The target is Appr-1-p processing domain-containing protein, from Bacteria.

Target sequence: MTTGGLLSARYVIHTVGPVWRGGEKGEPDILGSCYRNCLRLAAEKGLQSIAFPSIGTGAYGYPVEEAAPVALSAVATFLRKEKKAPGLVRFVLFNVETLRAYHEAIEVL

Starting antibody Fv, VH and VL, each numbered sequentially along its own chain: VH: EVQLQQSGAELVRAGSSVKMSCKASGYTFTASYMNWVKQRPGQGLEWIGYIDAEDGETKYNEKFKGKTTLTVDKSSSTAYMQLRSLTSEDSAVYFCAREPLYNLYPRFDYWGQGTTLTVSS VL: DISMTQGTSSLSARLGDRVTISCRASQDIKRLLNWYQQKPDGTVSLLIYYTSRLRSGVPSRFSGSGSGTDYSLTISTLEQEDIATYFCQQSRNLPFTFGGGTKLEIK

Here is the predicted structure of the unmutated complex.
């Protein structure tokens, strides 16, 4: 974790998502752990907010329709169980396909 | 590759307790819930409860509260179910079944082979 | 508790037949409906989750459909290895609940 410098964020958390190999090699578990670990660090630092991209859905090839349910499940579970969790978790999504996948996944929560 | 190996058949007396095991391999044990399911002869399947393999949080079907205790041993990747105050109604096959922790579509994607419990008077 | 009803407890069909197994929930389960297969030896495996998503490795002759309270499992072309008991299961609310099962036999 590094400081944000001139960014409006206080910290930048560096994480590496799984390379997609069809979904049967533990990719959902690895992806979910990425979100949980970032949230745990944010809670340990007492941060009130955190923002995420869609981890792993770029060059690593994780399909957005598969990634969105994993991401949202990991966040929802953490917020339910952890009292020190950030009060705001934001997903910053840069294209319509990704936004649609997360919007549809939210409706299942 | 993923395997859930359950302990062997049990023959026990009414009024006693039994503890059966479910040893997991081929996946990250702590990235899952372990569910337990009862099947009596000629009857369907009943969900007993689950345990979160990471933090030990449990949820029980109300029918089995007080009857059942679920535990895990992370170091051996093993889930346990204890049944107490046994009666003939507890004679059944008991399955352990994995539920992925990070999912919006809960499902039991791997099942153990089952443990047969017979309770004698 | 959400009760699950499989209207047929036993079903006979011929090899090659199209077979449909129904499942009804006592309330809307938002498509959170799974299908499991129990072989005669007692082995249980997941076939379909979230109504229509085939688990990896499940033959494409299996399909699932439905919404609200009414769901079905279809085997397009029945094969000998499909002889089993089929259970639906809702995963909308705890406690998770199963249908009573449909035993499929070759006539």
């Amino acid at each position: 974790m590094t400081t944000g410098g001139l960014l409006s964020a206080r910290y930048v958390i560096h994480t590496v998502g799984p390379v997609w190999r069809g979904g049967e090699k533990g990719e959902p578990d690895i992806l979910g752990s990425c979100y949980r670990n970032c949230l745990r660090l944010a809670a340990e630092k007492g941060l009130q907010s955190i923002a995420f991209p869609s981890i792993g859905t770029g060059a690593y090839g994780y399909p957005v329709e598969e990634a969105a349910p994993v991401a949202l499940s990991a966040v929802a579970t953490f917020l339910r169980k952890e009292k020190k969790a950030p009060g705001l978790v934001r997903f910053v999504l840069f294209n319509v396909e990704t936004l649609r996948a997360y919007h549809e996944a939210i409706e299942v929560l | 590759e993923v395997q859930l190996q359950q302990s062997g058949a049990e023959l026990v007396r009414a009024g006693s307790s039994v503890k059966m095991s479910c040893k997991a391999s081929g996946y990250t044990f702590t990235a899952s819930y372990m569910n337990w399911v009862k099947q009596r002869p000629g009857q369907g399947l009943e969900w007993i409860g689950y345990i979160d393999a990471e933090d030990g949080e449990t949820k029980y079907n109300e029918k089995f509260k007080g009857k059942t205790t679920l535990t895990v041993d992370k170091s051996s990747s093993t889930a346990y179910m204890q049944l107490r105050s046994l009666t003939s109604e507890d004679s059944a096959v008991y399955f352990c079944a994995r539920e992925p922790l990070y999912n919006l579509y809960p499902r039991f994607d791997y099942w153990g082979q089952g443990t047969t419990l017979t309770v004698s008077s | 508790d959400i009760s699950m009803t499989q209207g047929t407890s036993s079903l006979s069909a011929r090899l090659g037949d199209r077979v449909t197994i129904s499942c009804r929930a006592s309330q809307d389960i938002k498509r959170l409906l799974n299908w499991y297969q129990q072989k005669p030896d007692g082995t249980v495996s997941l076939l379909i989750y979230y109504t229509s998503r085939l688990r990896s490795g499940v033959p494409s002759r299996f399909s699932g459909s439905g919404s609200g309270t009414d769901y079905s499992l279809t085997i397009s072309t029945l094969e000998q290895e499909d002889i089993a008991t089929y259970f639906c299961q809702q995963s909308r609310n705890l406690p998770f609940t199963f249908g009573g099962g449909t035993k499929l036999e070759i006539k």

Structures and binding verdicts alike are computer predictions, and no experiment stands behind them.

Take the starting Fv as the reference, a title that always belongs to the best design so far. What happens when VH Leu104, in CDR-H3, undergoes the substitution Leu104 to Tyr? The variant is predicted to impair binding severely, so the reference stays. Leu104 lies against the target's Pro69, Leu72, Ser73, Ala105, Val108 and Leu109, whereas the model finds no dependable placement for Tyr104. The likely problem is size: a bulky ring replaces a more compact side chain.

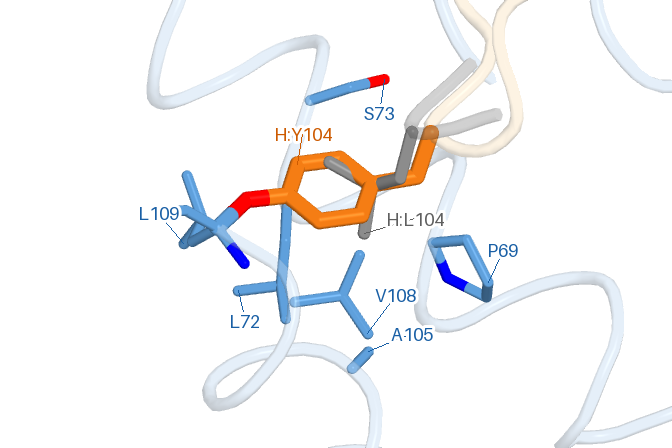
VH Leu104 to Tyr in close-up, old side chain gray, new one orange, and target residues blue, including Pro69, Leu72 and Val108. These views use one predicted model apiece and draw its polar contacts as dashes; the description keeps to bonds found in a majority of the models.

How does the same position take a still larger ring, Leu104 to Trp in VH? This too is predicted to be strongly deleterious, and the reference is unchanged. Again the leucine's nonpolar contacts give way to a side chain whose position cannot be trusted, so its new contacts are unknown. Excess bulk is again the plausible reason.

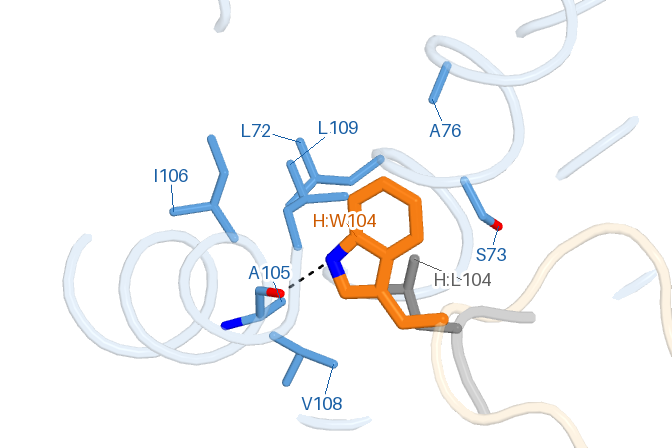
VH Leu104 to Trp in close-up, with target residues including Leu72, Ala105, Ile106 and Val108.

Two positions earlier in CDR-H3, what does VH Tyr102 to Trp do? It is predicted to be neutral, and the reference is kept. Tyr102 touches the target's Gly32 and Ala74; Trp102 reaches those two and also Asp29, Ser33, Arg36 and Ser73. The contacts do not explain why this broader coverage brings no predicted gain.

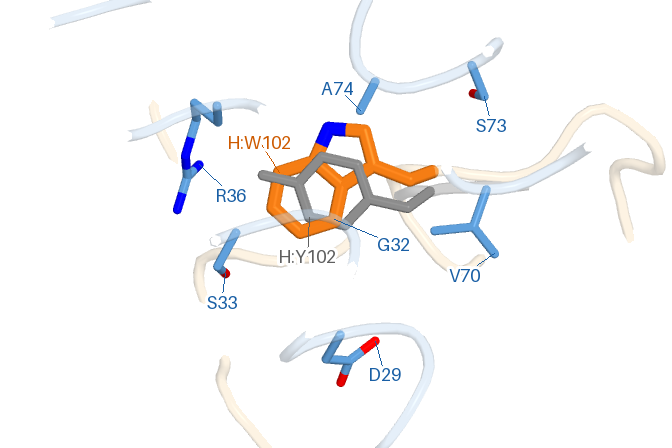
VH Tyr102 to Trp in close-up, with target residues including Asp29, Gly32, Arg36 and Ala74.

Suppose two tyrosines of CDR-H3 change together, VH Tyr102 to Asp and Tyr105 to Leu. The modelled interaction becomes far weaker, and the reference stands. Before the change, Tyr102 meets the target's Gly32 and Ala74, while Tyr105 meets Pro69 and Val108. Neither replacement is placed with confidence. Losing two aromatic side chains may be the cause, but the pair cannot show how much each substitution contributes.

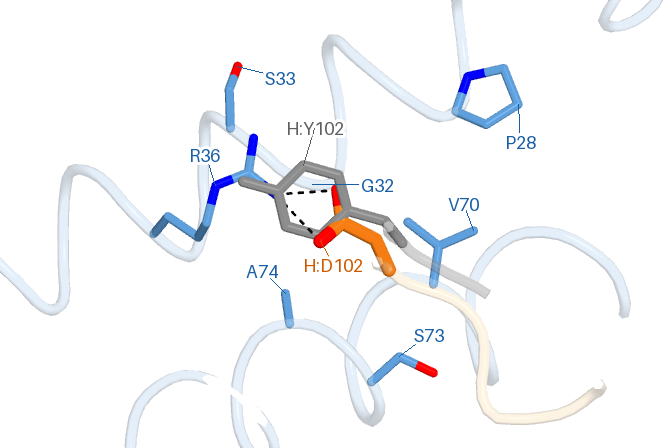
VH Tyr102 to Asp in close-up, with target residues including Gly32, Arg36, Ser73 and Ala74.

What if VH position 104 becomes smaller instead, through Leu104 to Ala? This variant is predicted to improve binding and becomes the new reference. Ala104 keeps only Pro69 from the leucine's set of target contacts, but adds a hydrogen bond between its own backbone and that of Pro69. Elsewhere, VH Tyr105 now also touches Ala105, and VL Tyr49 and Tyr50 hydrogen-bond to the target's Glu66 and Glu104. A small side chain may let the surrounding surfaces fit together better.

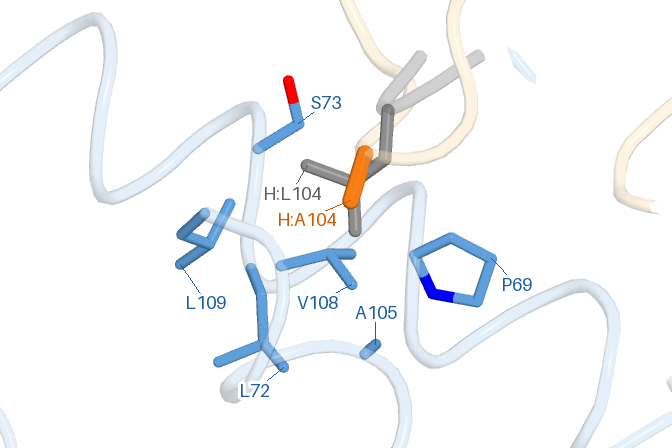
VH Leu104 to Ala in close-up, with target residues including Pro69, Leu72, Ala105 and Val108.

Is there room for a little more, with VH Ala104 to Val? The substitution is predicted to impair binding, so alanine remains in the reference. Val104 keeps the backbone hydrogen bond to Pro69 and regains contact with the target's Leu72, Ser73, Ala105, Val108 and Leu109. The contact list alone would suggest a gain, so it does not explain the result; a cost of added size is a possible reading.

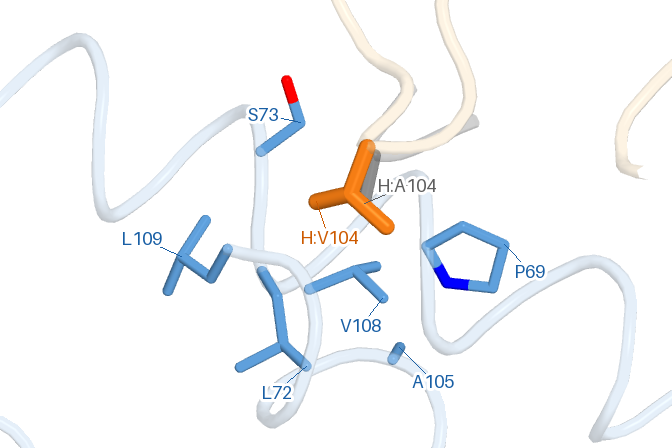
VH Ala104 to Val in close-up, with target residues including Pro69, Leu72, Ala105 and Val108.

Turn to the light chain: what does VL Ser56 to Asn, in CDR-L2, change? Predicted binding stays about the same, and the reference is not replaced. Ser56 sits against the target's Glu24. Asn56 keeps that contact and its side chain adds a hydrogen bond to the backbone of Gly22, while VH Tyr102 also comes to touch Arg36. The extra polar contact seems to count for little here.

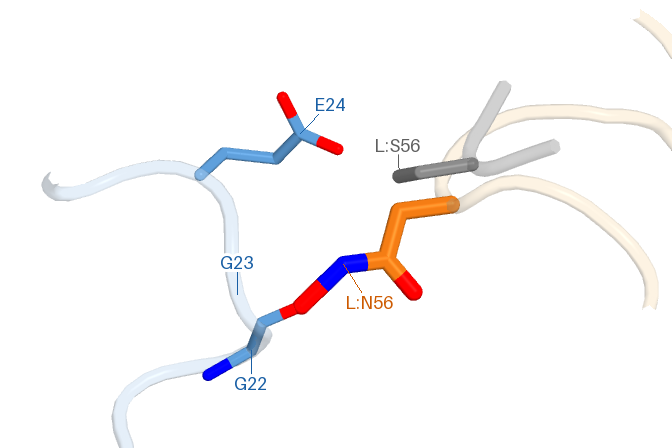
VL Ser56 to Asn in close-up, with the target's Gly22, Gly23 and Glu24.

What follows from pairing VH Met34 to Ile, in CDR-H1, with Tyr105 to Gln, in CDR-H3? The pair is predicted to be highly deleterious, leaving the reference in place. Met34 has no lasting contact with the target, whereas Tyr105 rests on Pro69, Ala105 and Val108. Both new side chains are poorly defined in the model. Swapping an aromatic ring for a polar amide on this largely nonpolar patch could explain the loss, though the test does not separate the two substitutions.

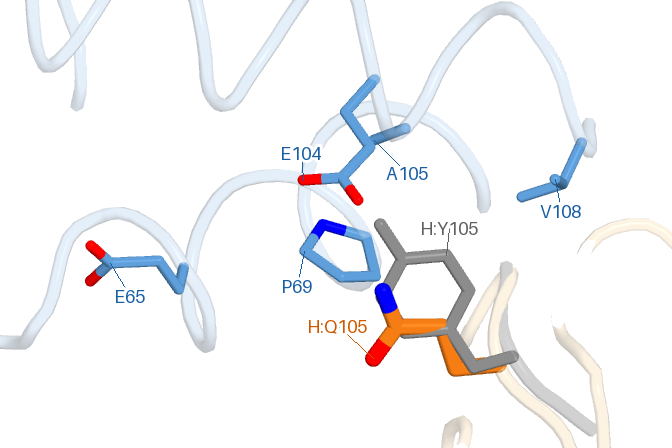
VH Tyr105 to Gln in close-up, with target residues including Pro69, Glu104, Ala105 and Val108.

Now change both chains: VH Arg98 to Ser, in CDR-H3, and VL Leu32 to Glu, in CDR-L1. How does the variant fare? Its modelled interaction is much weaker than that of the reference, which is retained. Arg98 makes only marginal contact with the target's Asp29, while VL Leu32 lies against Val108. The model places neither replacement reliably. Putting a charge beside a nonpolar valine is a plausible fault, but the share of each substitution remains unknown.

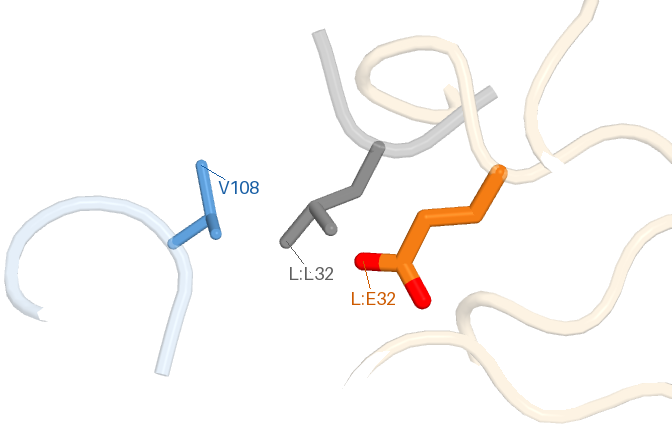
VL Leu32 to Glu in close-up, with the target's Val108.

With alanine now at VH 104, does Tyr102 to Trp behave as it did beside leucine? No: this time it is predicted to improve binding, and the variant becomes the reference. Tyr102 touches the target's Gly32 and Ala74 and hydrogen-bonds to Arg36. Trp102 gives up that hydrogen bond but spreads over Asp29, Gly32, Ser33, Arg36, Ser73, Ala74 and Thr77, and VH Arg98 gains a salt bridge with Asp29. Perhaps the large ring is better accommodated beside a small neighbor.

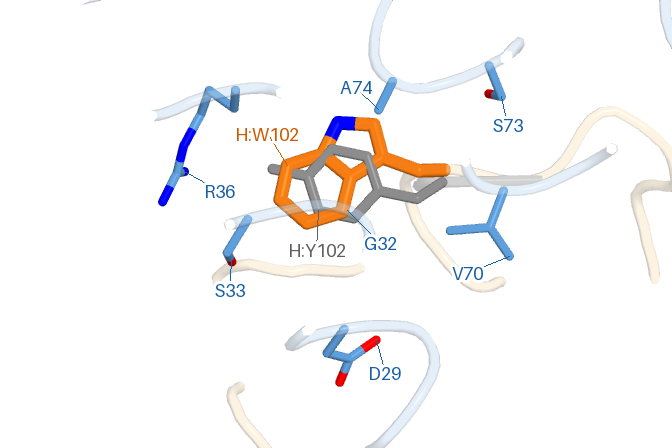
VH Tyr102 to Trp beside Ala104 in close-up, with target residues including Asp29, Gly32, Arg36 and Ala74.

What does VH Tyr105 to Leu do when it is the only substitution? It is predicted to weaken binding greatly, and the reference holds. Of Tyr105's target contacts, Leu105 keeps Pro69 but loses Ala105 and Val108. Nearby, Trp102 loses Ser73 and Thr77, and VL Lys30 loses Val108; Ala104's new contact with Leu109 does not make up for this. Leucine is nonpolar too, so the missing aromatic ring is the likelier cause.

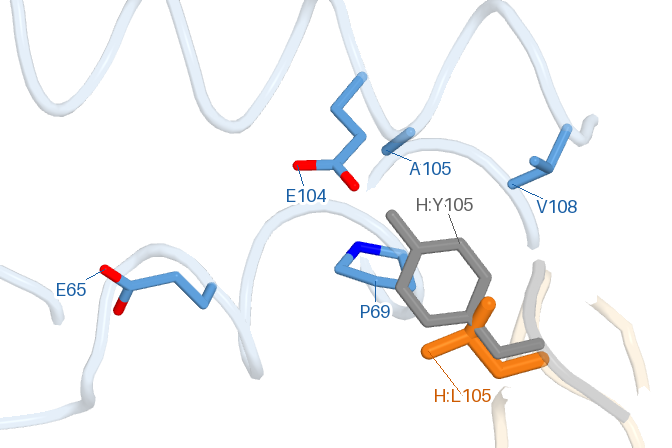
VH Tyr105 to Leu in close-up, with target residues including Pro69, Glu104, Ala105 and Val108.

Consider two more substitutions in CDR-H3, VH Pro100 to Arg and Arg107 to His. Together they are predicted to be beneficial, and the variant carrying both is the new reference. Pro100 has no steady target contact, but Arg100 lies on Pro28 and forms a salt bridge with Asp29. Arg107 merely grazes the target's Glu66, and His107 makes no lasting contact. Arg98 loses its salt bridge with Asp29, and Trp102 its contact with Thr77. Opposite charges at Arg100 and Asp29 offer a reason, but this pair alone does not prove it.

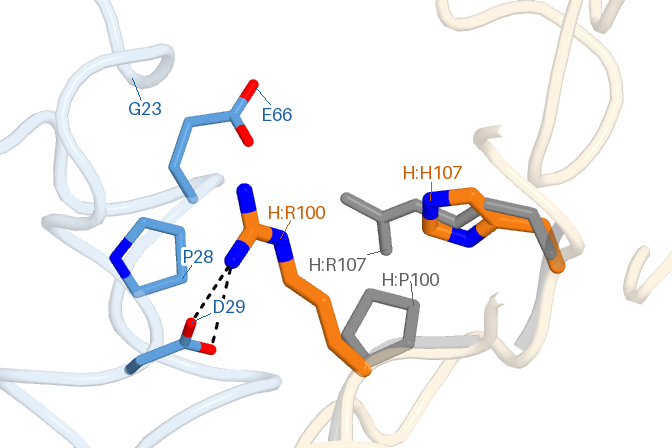
VH Pro100 to Arg and Arg107 to His in close-up, with the target's Gly23, Pro28, Asp29 and Glu66.

What becomes of the same loop under VH Asn103 to Pro and Tyr105 to Arg? The double substitution is predicted to impair binding severely, so neither change is adopted. Asn103's backbone hydrogen bond to the target's Ser73 disappears, though Pro103 touches Pro69 and Val70. Arg105 makes no steady contact where Tyr105 met Pro69, Ala105 and Val108. Ala104's backbone hydrogen bond to Pro69 and VH Glu54's salt bridge with Arg36 are lost as well. Replacing an aromatic ring with a charged chain probably hurts, but the two effects are not separated.

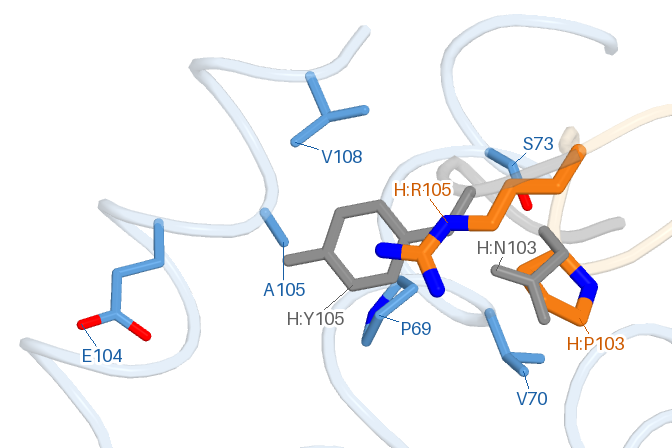
VH Asn103 to Pro and Tyr105 to Arg in close-up, with target residues including Pro69, Val70, Ser73 and Val108.

Does VH Phe108 to Met, near the end of CDR-H3, matter? It is predicted to be neutral, and the reference carries on with phenylalanine. Neither side chain has a steady target contact, which fits the result. Tyr105 gains a side-chain hydrogen bond to the backbone of the target's Ala105, without a clear predicted benefit.

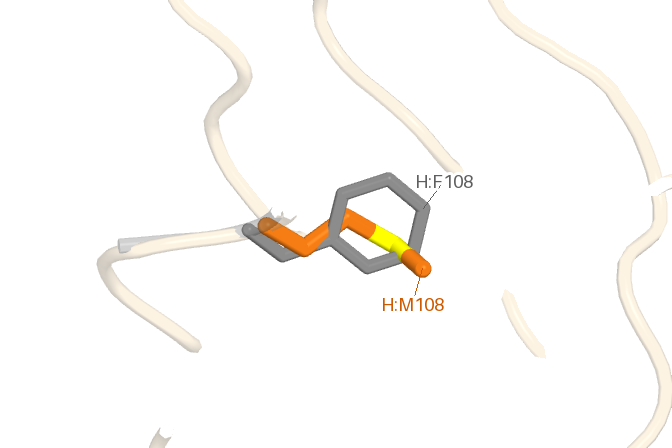
VH Phe108 to Met in close-up, with no target residue close enough to be drawn.

How much rests on the charge at VH position 100? Arg100 to Leu puts the question, and the modelled interaction gets weaker, so arginine stays in the reference. Leu100 still lies on the target's Pro28 but cannot form the salt bridge with Asp29. A new salt bridge between VL Arg55 and Glu24 does not offset the change. The loss of positive charge facing Asp29 is the natural inference.

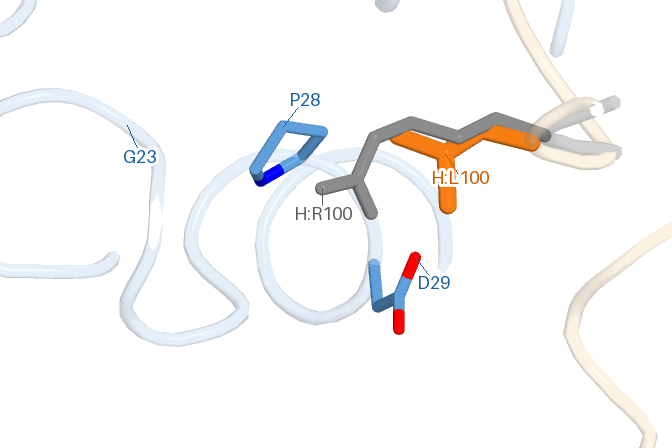
VH Arg100 to Leu in close-up, with the target's Gly23, Pro28 and Asp29.

Finally, what do VH Ala31 to Pro, in CDR-H1, and VL Ser56 to Asn do together? Predicted binding is essentially unchanged, and neither substitution is carried forward. Pro31 has a weaker hold on the target's Asp29 than Ala31 does. Asn56 keeps its contact with Glu24 and adds side-chain hydrogen bonds to Glu24 and to the backbone of Gly22. Small effects may cancel, or neither may matter much; the contacts cannot say which.

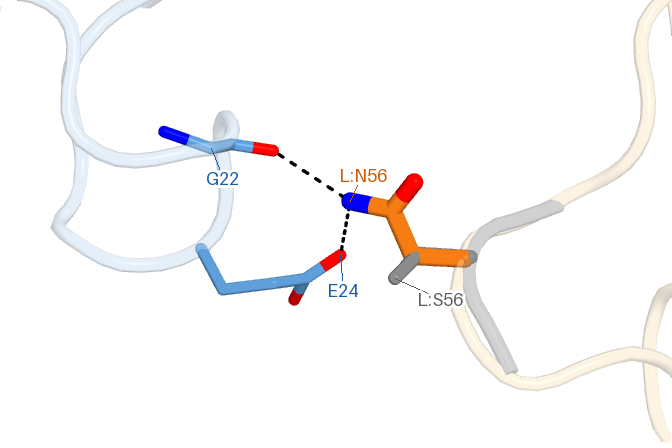
VL Ser56 to Asn in close-up, with the target's Gly22 and Glu24.

The best design overall is therefore the last reference, with VH Arg100, Trp102, Ala104 and His107. It is predicted to bind far better than the starting Fv.

Final design, VH and VL: VH: EVQLQQSGAELVRAGSSVKMSCKASGYTFTASYMNWVKQRPGQGLEWIGYIDAEDGETKYNEKFKGKTTLTVDKSSSTAYMQLRSLTSEDSAVYFCARERLWNAYPHFDYWGQGTTLTVSS VL: DISMTQGTSSLSARLGDRVTISCRASQDIKRLLNWYQQKPDGTVSLLIYYTSRLRSGVPSRFSGSGSGTDYSLTISTLEQEDIATYFCQQSRNLPFTFGGGTKLEIK

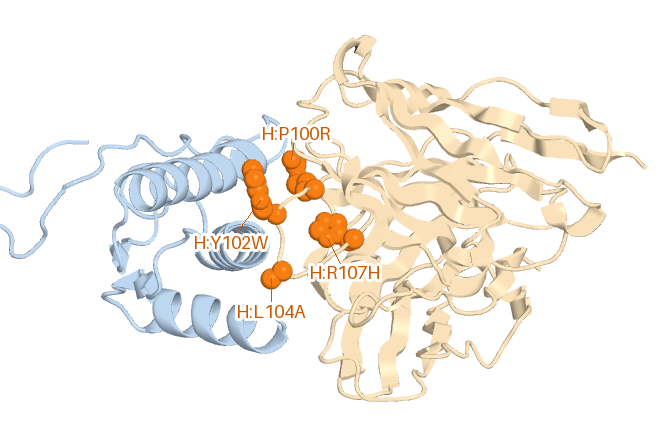
The whole final complex, target pale blue and binder pale orange, with the side chains that differ from the start as orange spheres.

What, then, does this target want from a binder? The predictions favor a CDR-H3 that does most of the work. VH 104 should be small: alanine is preferred to valine and leucine, and tyrosine and tryptophan fare far worse than leucine. VH 105 should stay tyrosine, against Pro69, Ala105 and Val108; leucine alone is strongly disfavored, and glutamine and arginine appear only in poor pairs. Tryptophan suits VH 102 once alanine is at 104, but shows no gain beside leucine. At VH 100, a positive charge facing Asp29 is favored over a nonpolar side chain.

Other contacts are worth keeping, with less certainty. The backbone hydrogen bond from VH Asn103 to Ser73 is lost in a poor variant, but Tyr105 changes there too. The acidic side chains of CDR-H2, Asp52, Glu54, Asp55 and Glu57, pair with the target's Arg36, Arg80 and Lys81, and VL Tyr49, Tyr50 and Arg53 engage Glu66, Glu104 and Glu65. These match in charge or polarity, but no substitution tests them. VL 32 probably needs a nonpolar side chain against Val108, though its only test is shared with another change. VL 56 tolerates serine or asparagine. Above all, the predictions advise against bulk at VH 104, against losing the ring at VH 105, and against judging a substitution by its number of contacts alone.